A nanobody against a Streptomyces MarR family regulator

The target was a MarR family winged helix-turn-helix transcriptional regulator from Streptomyces.

Target sequence: MSGVSEARPSQSIGHVAAGLVACLPALNRSIERGIAGQLPYPKLPERQLALLQYVAEHDGATVHKAAGALRMMPNNVSALVTRLTEAGLLERHQDDTDRRVAHLRVTAKARQRISEVEDIAAAQLASALRTLTDGDLEALGSALGALEALTRRLRDHCA

Starting nanobody, numbered sequentially along the chain: QVQLVESGGGLVQPGGSLRLSCAASGSTFRDVDMGWYRQAPGKQRELVAHIRSNGNADYADSVKGRFTISRDNAKNTVYLQMNSLKPEDTAVYYCNEYRRSPSGRLIRGGGFEDSWGQGTQVTVSS

Co-folded model of the target and the binder:
């Protein structure tokens, strides 16, 4: 009775990293193509969208804080703010005590654009997820928290 | 899980007013952002007004100056006061919430397909 238990080898860091490098860009490209095919207008450039999403999540952020968080030069963020303000997607509100400081807010137009992108992406993903096995769906669901934690660790490492 | 119930819709003449209510049941209403959306037949659902947990609001250009969003955290309720109504405002109106993930991302509550209530119909016609 030498039952050698075949324990499944634990996932190596190298194996998981290689898998994520291989699959995440392909997944993202598929989602992006679906969004582009369904939007009635051109999708915003990535830096513009990133700034809008940051401000939507951090109402009242300054250019300085946004630049730090997005790892962009402050002059580049200021130029994006000007373009997005002219497009009706951001507003500047002057600080009550320091007129050189402006606090950024997204407009309802910007929230609508973010929501439309999210709805298209979610509908596309839901359609694809329905074609997966129950086991694959459960595996993806279980991984969501880990992916969020990894994203947070990558963001903190670069700060 | 939060359940959202919209009410207050009806038939009004152009120039009229209605006040919509969205009652939330479930956990921490005061910590979430709330939004009113509308969907006319054959059109995509669109954001009308958004109110943050701190009370700051923003509005679609088509309703600015006519609509006001407000919240009453004691009653777990968000309101939409609609004045100077136009036929173009005819739609089913829905509310929804945004919650923060542990990483700080705003996520529409309850999943995209299952988070919407029945809505309340607003019809503006002469």
């Amino acid at each position: 009775m030498s039952g050698v238990s075949e324990a499944r080898p634990s996932q190596s860091i190298g194996h998981v990293a290689a898998g994520l490098v291989a699959c995440l860009p392909a997944l993202n490209r598929s989602i992006e193509r679906g969004i582009a095919g369904q939007l009635p207008y051109p999708k915003l450039p990535e830096r513009q969208l990133a700034l809008l999403q940051y401000v939507a999540e951090h109402d009242g952020a300054t250019v300085h804080k946004a630049a730090g968080a997005l790892r962009m030069m402050p002059n580049n963020v200021s130029a994006l703010v000007t373009r997005l303000t002219e497009a009706g997607l951001l507003e500047r509100h002057q600080d009550d005590t320091d007129r050189r400081v402006a606090h950024l807010r997204v407009t309802a137009k910007a929230r609508q654009r973010i929501s439309e992108v999210e709805d298209i992406a979610a509908a596309q993903l839901a359609s694809a997820l329905r074609t997966l096995t129950d086991g694959d769906l459960e595996a993806l669901g279980s991984a969501l928290g880990a992916l969020e934690a990894l994203t947070r660790r990558l963001r903190d490492h670069c700060a | 899980q939060v359940q959202l119930v919209e009410s207050g819709g009806g038939l009004v003449q152009p120039g009229g007013s209605l006040r919509l209510s969205c009652a939330a049941s479930g956990s921490t209403f005061r910590d979430v952002d709330m939004g009113w959306y509308r969907q006319a037949p054959g059109k995509q659902r669109e954001l009308v007004a958004h109110i943050r947990s701190n009370g700051n609001a923003d509005y679609a250009d088509s309703v600015k100056g006519r609509f006001t969003i407000s919240r009453d955290n004691a009653k777990n309720t968000v309101y939409l006061q609609m004045n100077s109504l136009k036929p173009e405002d005819t739609a089913v109106y829905y509310c929804n919430e945004y919650r923060r993930s542990p990483s700080g991302r705003l996520i529409r509550g309850g999943g995209f397909e299952d988070s919407w209530g029945q809505g309340t119909q607003v019809t503006v016609s002469s």

Nothing here was measured in an experiment; all structures and binding effects are computational predictions.

1. Changing arginine 52 to phenylalanine, in the binder's CDR2, appeared in the model to impair binding severely. In the parent, Arg52 lay against Asp59 in a target loop and formed a salt bridge with it, although it also sat near the like charge of the target's Arg111. The candidate could not be placed reliably on the target, so we had no new contacts to examine. A plausible reading is that Asp59 needs a polar partner, which a phenyl ring cannot be. We kept the parent.

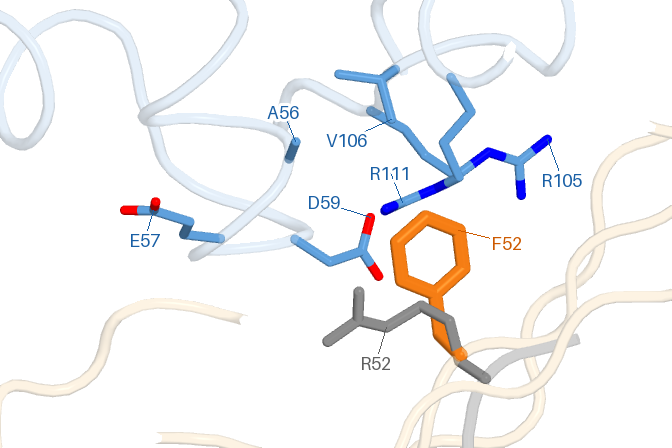
Arginine 52 to phenylalanine near the target's Glu57, Asp59 and Arg111, with the old side chain in gray, the new one in orange and target residues in blue. Each close-up shows one of several predicted models, with close polar atoms joined by dashes; the text follows the consensus of the predictions, so the two can differ.

2. The aspartate 58 to glutamate mutation, also in CDR2, spared predicted affinity for the target. Asp58 had touched the target's Ala108, hydrogen-bonded to its backbone and formed a salt bridge with the target's Arg111. The longer glutamate kept the salt bridge and rested against both residues, but the hydrogen bond disappeared, as did one from the backbone of the binder's Ala57 to the target's Arg105. The added packing may have offset those losses. The parent stayed.

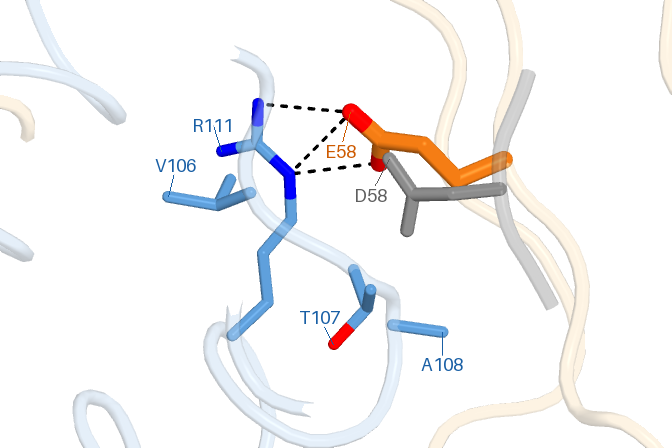
Aspartate 58 to glutamate, with the target's Val106, Thr107, Ala108 and Arg111.

3. Mutating arginine 105 to aspartate, in CDR3, rendered the binder far less potent at binding in the prediction. The binder's Arg105 had formed a salt bridge with Glu57 on a target helix, and the candidate had no dependable binding pose. The mutation reversed a charge next to a carboxylate, so repulsion is a reasonable inference. We left it behind.

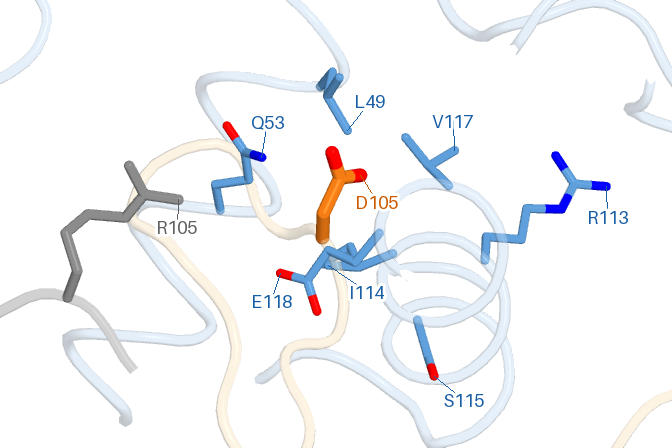
Arginine 105 to aspartate, laid onto the parent's pose, with target residues including Leu49, Gln53, Ser115 and Glu118.

4. According to the structural model, aspartate 58 to tyrosine in CDR2, together with phenylalanine 112 to tyrosine in CDR3, left binding essentially unaffected. Tyr58 gave up the aspartate's salt bridge and hydrogen bond and lay along the target's Val106, Thr107 and Ala108. At binder position 112, the ring shifted from the target's Glu118 and Ala122 to Ala122 and Ala123. Elsewhere, the binder's Tyr98 replaced its Arg108 as hydrogen-bond partner to the target's Ser115, and its His50 lost a hydrogen bond to the target's Arg111. Gains and losses seemed to balance, though we could not separate the two mutations. Neither was kept.

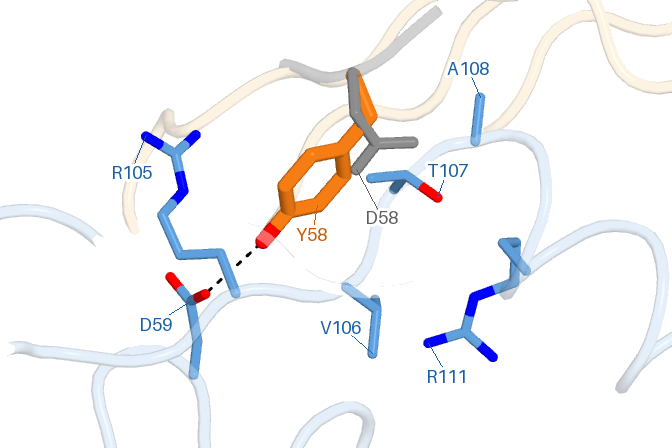
Aspartate 58 to tyrosine, with target residues including Val106, Thr107, Ala108 and Arg111.

5. From what the model said, arginine 52 to asparagine likely enhanced binding. Asn52 traded the salt bridge with the target's Asp59 for a hydrogen bond, and no longer brought a positive charge close to the target's Arg111. The binder's Phe112 also lost touch with the target's Glu118. Taken with the phenylalanine result, this suggests that the site suits a neutral polar group, which satisfies the aspartate without repelling the arginine. This candidate became the parent.

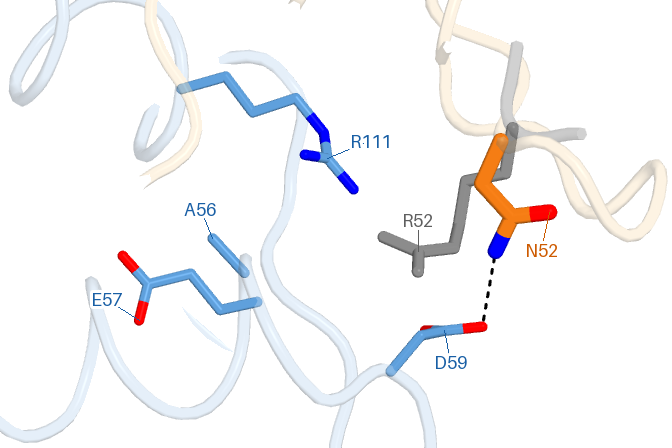
Arginine 52 to asparagine, with the target's Ala56, Glu57, Asp59 and Arg111.

6. The asparagine 54 to arginine variant, in CDR2, was predicted to bind about as strongly as the parent. Neither side chain made a lasting contact with the target. The binder's Asn56 lost its hydrogen bond to the target's Asp59, while the backbone of its Pro102 gained one to the target's Arg152. Position 54 seemed to lie outside the interface, and we kept the asparagine.

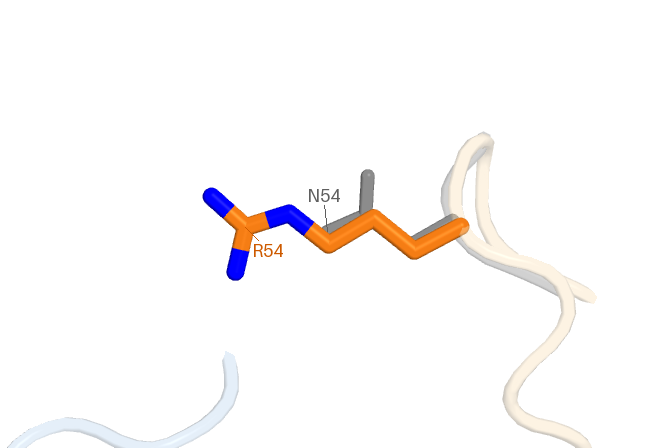
Asparagine 54 to arginine, with no target residue close enough to be drawn.

7. Changing leucine 106 to serine, in CDR3, appeared to impair modelled binding greatly. Leu106 had rested against the target's Glu57, and with serine the model found no convincing arrangement of the complex. Glutamate has a nonpolar stem as well as a charged tip, and serine may be too small and polar to cover it. The leucine may also have helped shape the loop, so this remains an inference. Leu106 stayed.

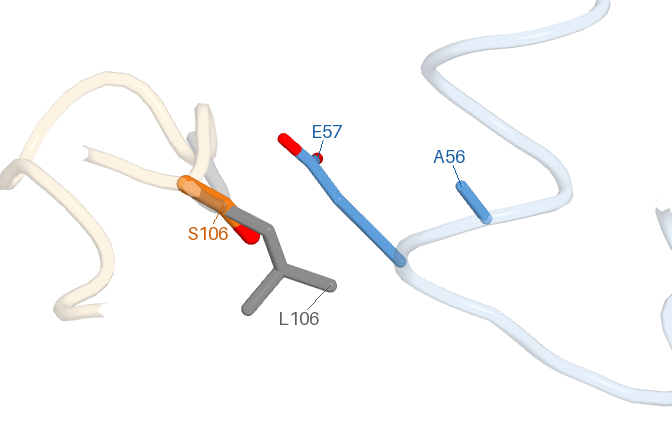
Leucine 106 to serine, with the target's Ala56 and Glu57.

8. The serine 103 to glycine mutation, in CDR3, spared computed affinity. Ser103 had used its backbone to hydrogen-bond to Glu148, on a helix near the target's C terminus. Gly103 lost that bond and only grazed the target's Arg155. Apparently neither the bond nor the serine side chain was essential in this parent, which we retained.

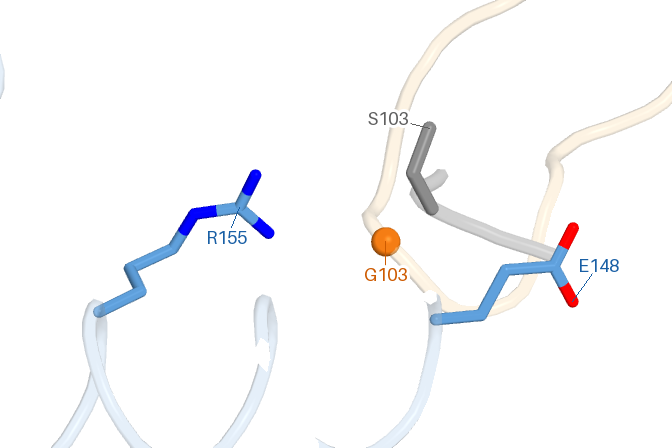
Serine 103 to glycine, with the target's Glu148 and Arg155.

9. Mutating glycine 111 to leucine, in CDR3, rendered the binder more potent at binding the target in the model. The glycine had scarcely reached the target's Ala122, whereas Leu111 settled against both Glu118 and Ala122, a helical turn apart. A salt bridge from the binder's Lys64 to the target's Glu91 was lost. The likely benefit was that a hydrophobic side chain now covered helix surface that glycine had left open. This candidate, carrying Asn52 and Leu111, became the parent.

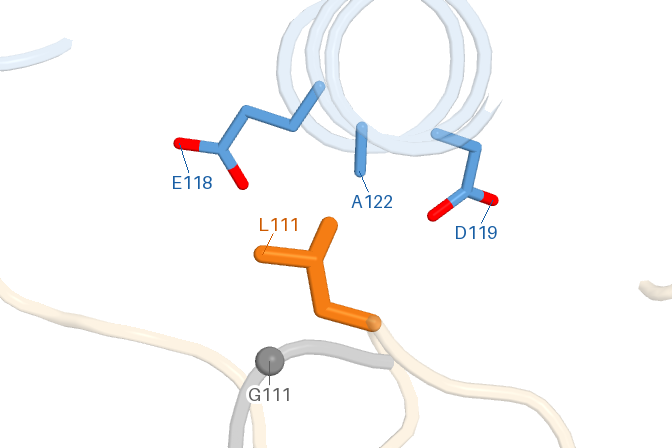
Glycine 111 to leucine, with the target's Glu118, Asp119 and Ala122.

10. According to the structural model, tyrosine 98 to tryptophan, at the base of CDR3, left binding much as it was. The tyrosine only brushed the target's Ser115, and so did the tryptophan. The larger ring was accommodated but found nothing more to hold, and the parent was unchanged.

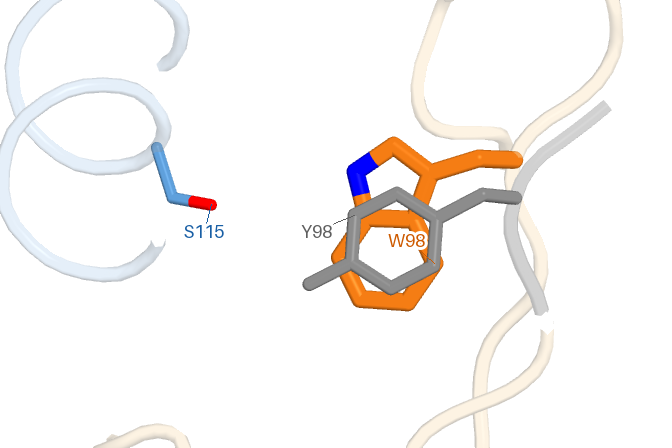
Tyrosine 98 to tryptophan, with the target's Ser115.

11. From what the model said, arginine 105 to isoleucine likely had little effect on binding. In this parent, the binder's Arg105 formed salt bridges with the target's Glu57 and Glu118, whereas Ile105 made only glancing contact with Glu57 and Arg155. The binder's Leu106 also lost its backbone hydrogen bond to Glu57, but Ser101 and Ser103 gained hydrogen bonds to the target's Glu148, perhaps in compensation. Since the positive charge could be spared here, the earlier aspartate probably suffered from adding a negative one. We kept the arginine.

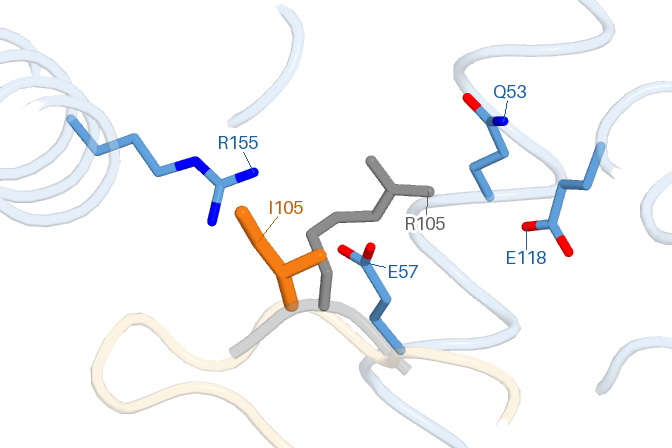
Arginine 105 to isoleucine, with the target's Gln53, Glu57, Glu118 and Arg155.

12. The proline 102 to valine variant, in CDR3, probably bound less strongly, according to the prediction. Pro102 had only lightly touched the target's Glu148 and Arg152, while Val102 pressed against Glu148, so the contacts did not explain the decline. Proline restricts the backbone and may have held the loop in a useful shape. It stayed.

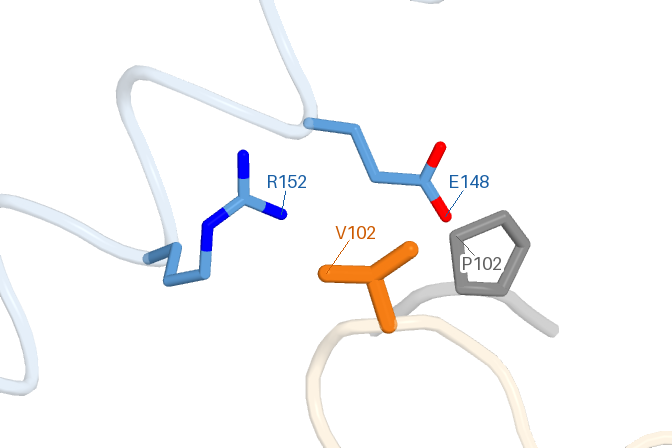
Proline 102 to valine, with the target's Glu148 and Arg152.

13. Asparagine 56 to arginine in CDR2, combined with serine 103 to arginine in CDR3, appeared to impair predicted binding severely. Asn56 had hydrogen-bonded to the target's Asp59, and Ser103 had lain against its Glu148. The candidate yielded no trustworthy pose. Arginine might seem a natural partner for either acid, but both sites also have target arginines nearby, Arg105 at the first and Arg155 at the second. Crowding or repulsion was possible, and we could not tell which mutation was responsible. Both were dropped.

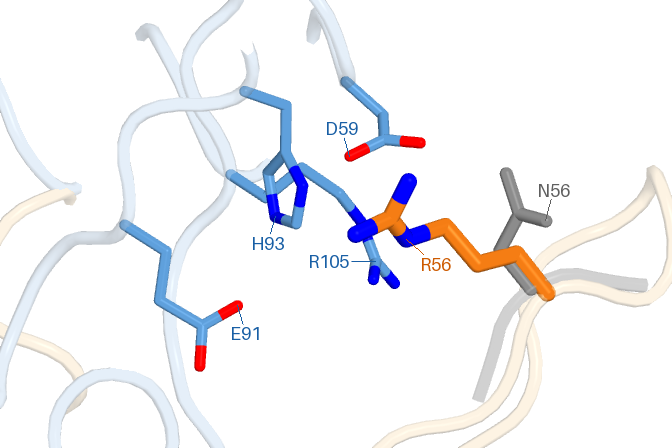
Asparagine 56 to arginine, laid onto the parent's pose, with the target's Asp59, Glu91, His93 and Arg105.

14. The paired CDR3 mutations arginine 100 to leucine and leucine 111 to isoleucine greatly compromised predicted affinity. Arg100 had hydrogen-bonded to the backbone of the target's Glu57, and Leu111 had covered the target's Glu118 and Ala122. The model could not settle on a pose for the candidate. A leucine side chain cannot make that hydrogen bond, and isoleucine, branching closer to the backbone, may fit the helix differently. Either or both could have mattered, and we kept neither.

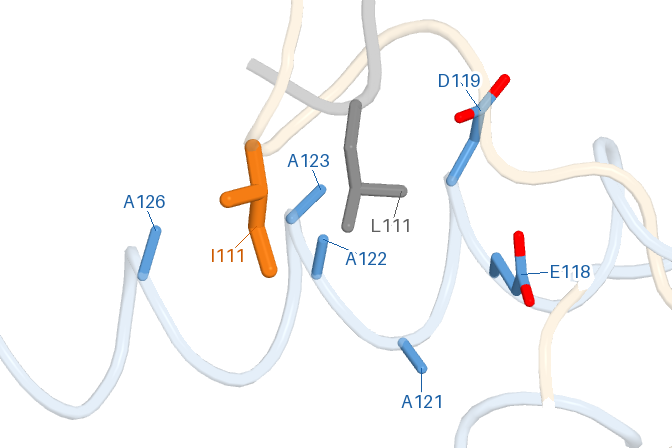
Leucine 111 to isoleucine, laid onto the parent's pose, with target residues including Glu118, Asp119 and Ala122.

15. Aspartate 33 to asparagine in CDR1, together with serine 103 to threonine in CDR3, rendered the binder less potent at binding in the model. Position 33 had no consistent target contact before or after, and Thr103 lay against the target's Glu148 just as serine had. The contacts offered no explanation, and the loss could not be assigned to one mutation. The parent stayed.

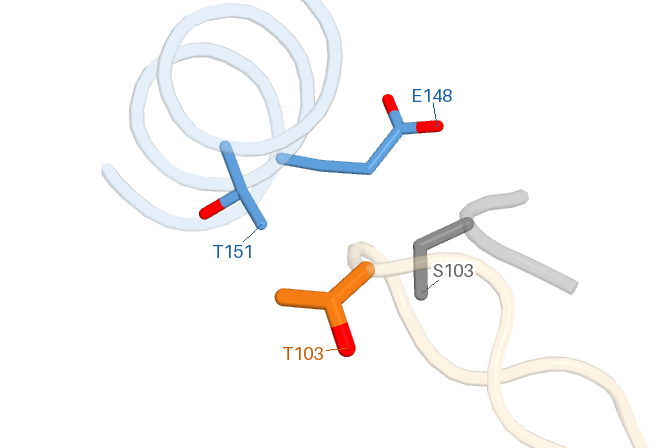
Serine 103 to threonine, with the target's Glu148 and Thr151.

16. According to the structural model, tyrosine 98 to tryptophan with glycine 109 to serine, both in CDR3, increased binding. Trp98 lost the tyrosine's faint contact with the target's Ser115, and position 109 had no stable target contact as either residue. Elsewhere, the binder's framework Tyr37 gained a hydrogen bond to Ser115, its Ser103 backbone gained one to the target's Glu148, and its Glu113 formed a salt bridge with the target's Arg130, while Leu111 slipped off the target's Ala122. Trp98 alone had made no difference in this same parent, which points to Ser109, either by itself or in cooperation with the tryptophan. Replacing a flexible glycine may have adjusted how the loop sat. This candidate became the parent.

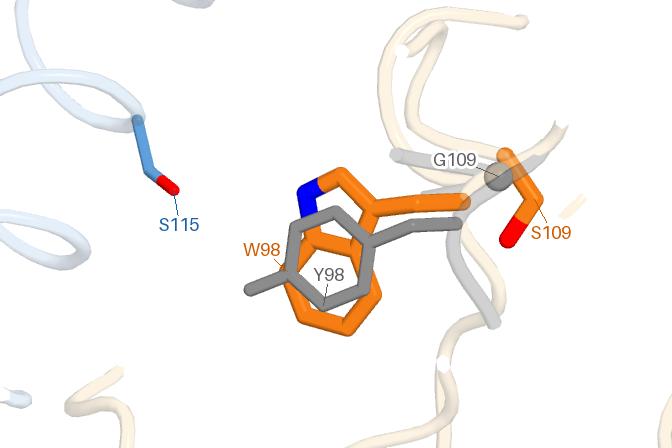
Tyrosine 98 to tryptophan and glycine 109 to serine, with the target's Ser115.

17. From what the model said, serine 103 to aspartate likely diminished binding. In this parent, Ser103 nestled against the target's Glu148, hydrogen-bonding to it through side chain and backbone, and its backbone also bonded to the target's Arg155. Asp103 lost these bonds and instead leaned on Arg155 in a salt bridge. The binder's Pro102 lost its backbone hydrogen bond to the target's Arg152, and its Glu113 lost the salt bridge to Arg130. Since glycine had been tolerated earlier, the likelier problem was a negative charge beside Glu148. We kept the serine.

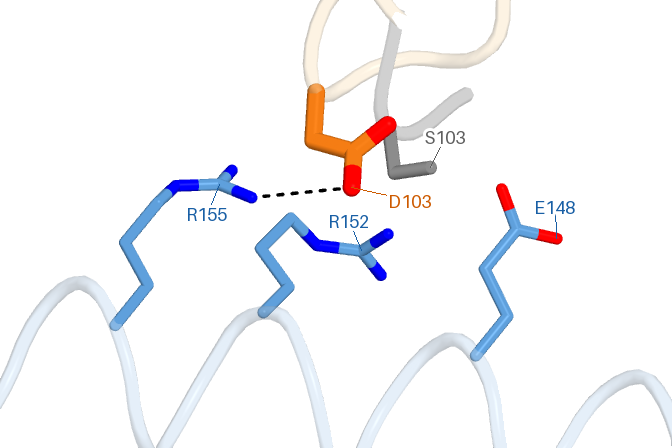
Serine 103 to aspartate, with the target's Glu148, Arg152 and Arg155.

The best design overall was candidate 16, carrying Asn52, Trp98, Ser109 and Leu111. It was predicted to bind far better than the starting nanobody, and its interface was modelled with confidence.

Final sequence: QVQLVESGGGLVQPGGSLRLSCAASGSTFRDVDMGWYRQAPGKQRELVAHINSNGNADYADSVKGRFTISRDNAKNTVYLQMNSLKPEDTAVYYCNEWRRSPSGRLIRSGLFEDSWGQGTQVTVSS

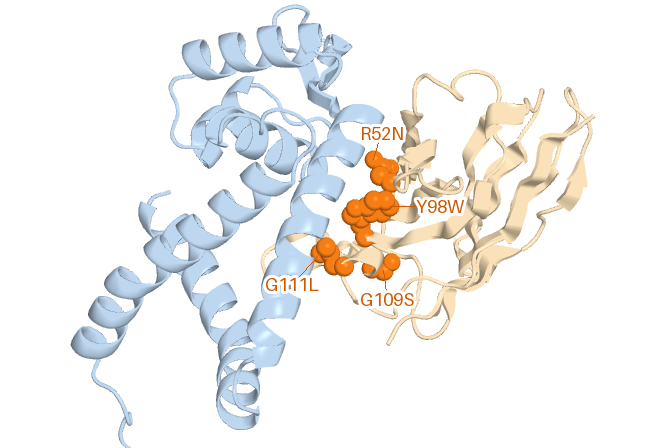
The whole final complex, with the target in pale blue, the binder in pale orange and the side chains that differ from the start as orange spheres.

So what does this target want from a binder? On the framework and CDR2 side, the predictions favor a neutral polar residue at binder position 52, such as asparagine, to meet the target's Asp59 without bringing a positive charge near its Arg111. The binder's Leu47, His50 and Asp58 gathered around the target's Ala108 and Arg111, with some latitude at position 58. The backbones of the binder's Arg45 and Leu47 bonded to the target's Gln112, and its Tyr37 to Ser115.

In CDR3, the predictions favor leucine at 106 against the target's Glu57 and leucine at 111 against its Glu118. The binder's Arg100 and Arg105 also engaged Glu57, though isoleucine could stand in at 105. Along the target's Glu148, Arg152 and Arg155, they favor keeping the binder's Ser101 and Pro102, with a small uncharged residue at 103. Salt bridges from the binder's Arg108 to the target's Asp119, and from its Glu113 to Arg130, completed the interface, and Ser109 alongside Trp98 seemed to help indirectly.

The predictions argue against phenylalanine at binder position 52, aspartate at 103 or 105, valine at 102 and serine at 106. They also disfavor the pairs Arg56 with Arg103, Leu100 with Ile111, and Asn33 with Thr103, without showing which member was responsible. Where acidic and basic target residues sit side by side, they favor a side chain that suits both neighbors over one that simply adds a salt bridge.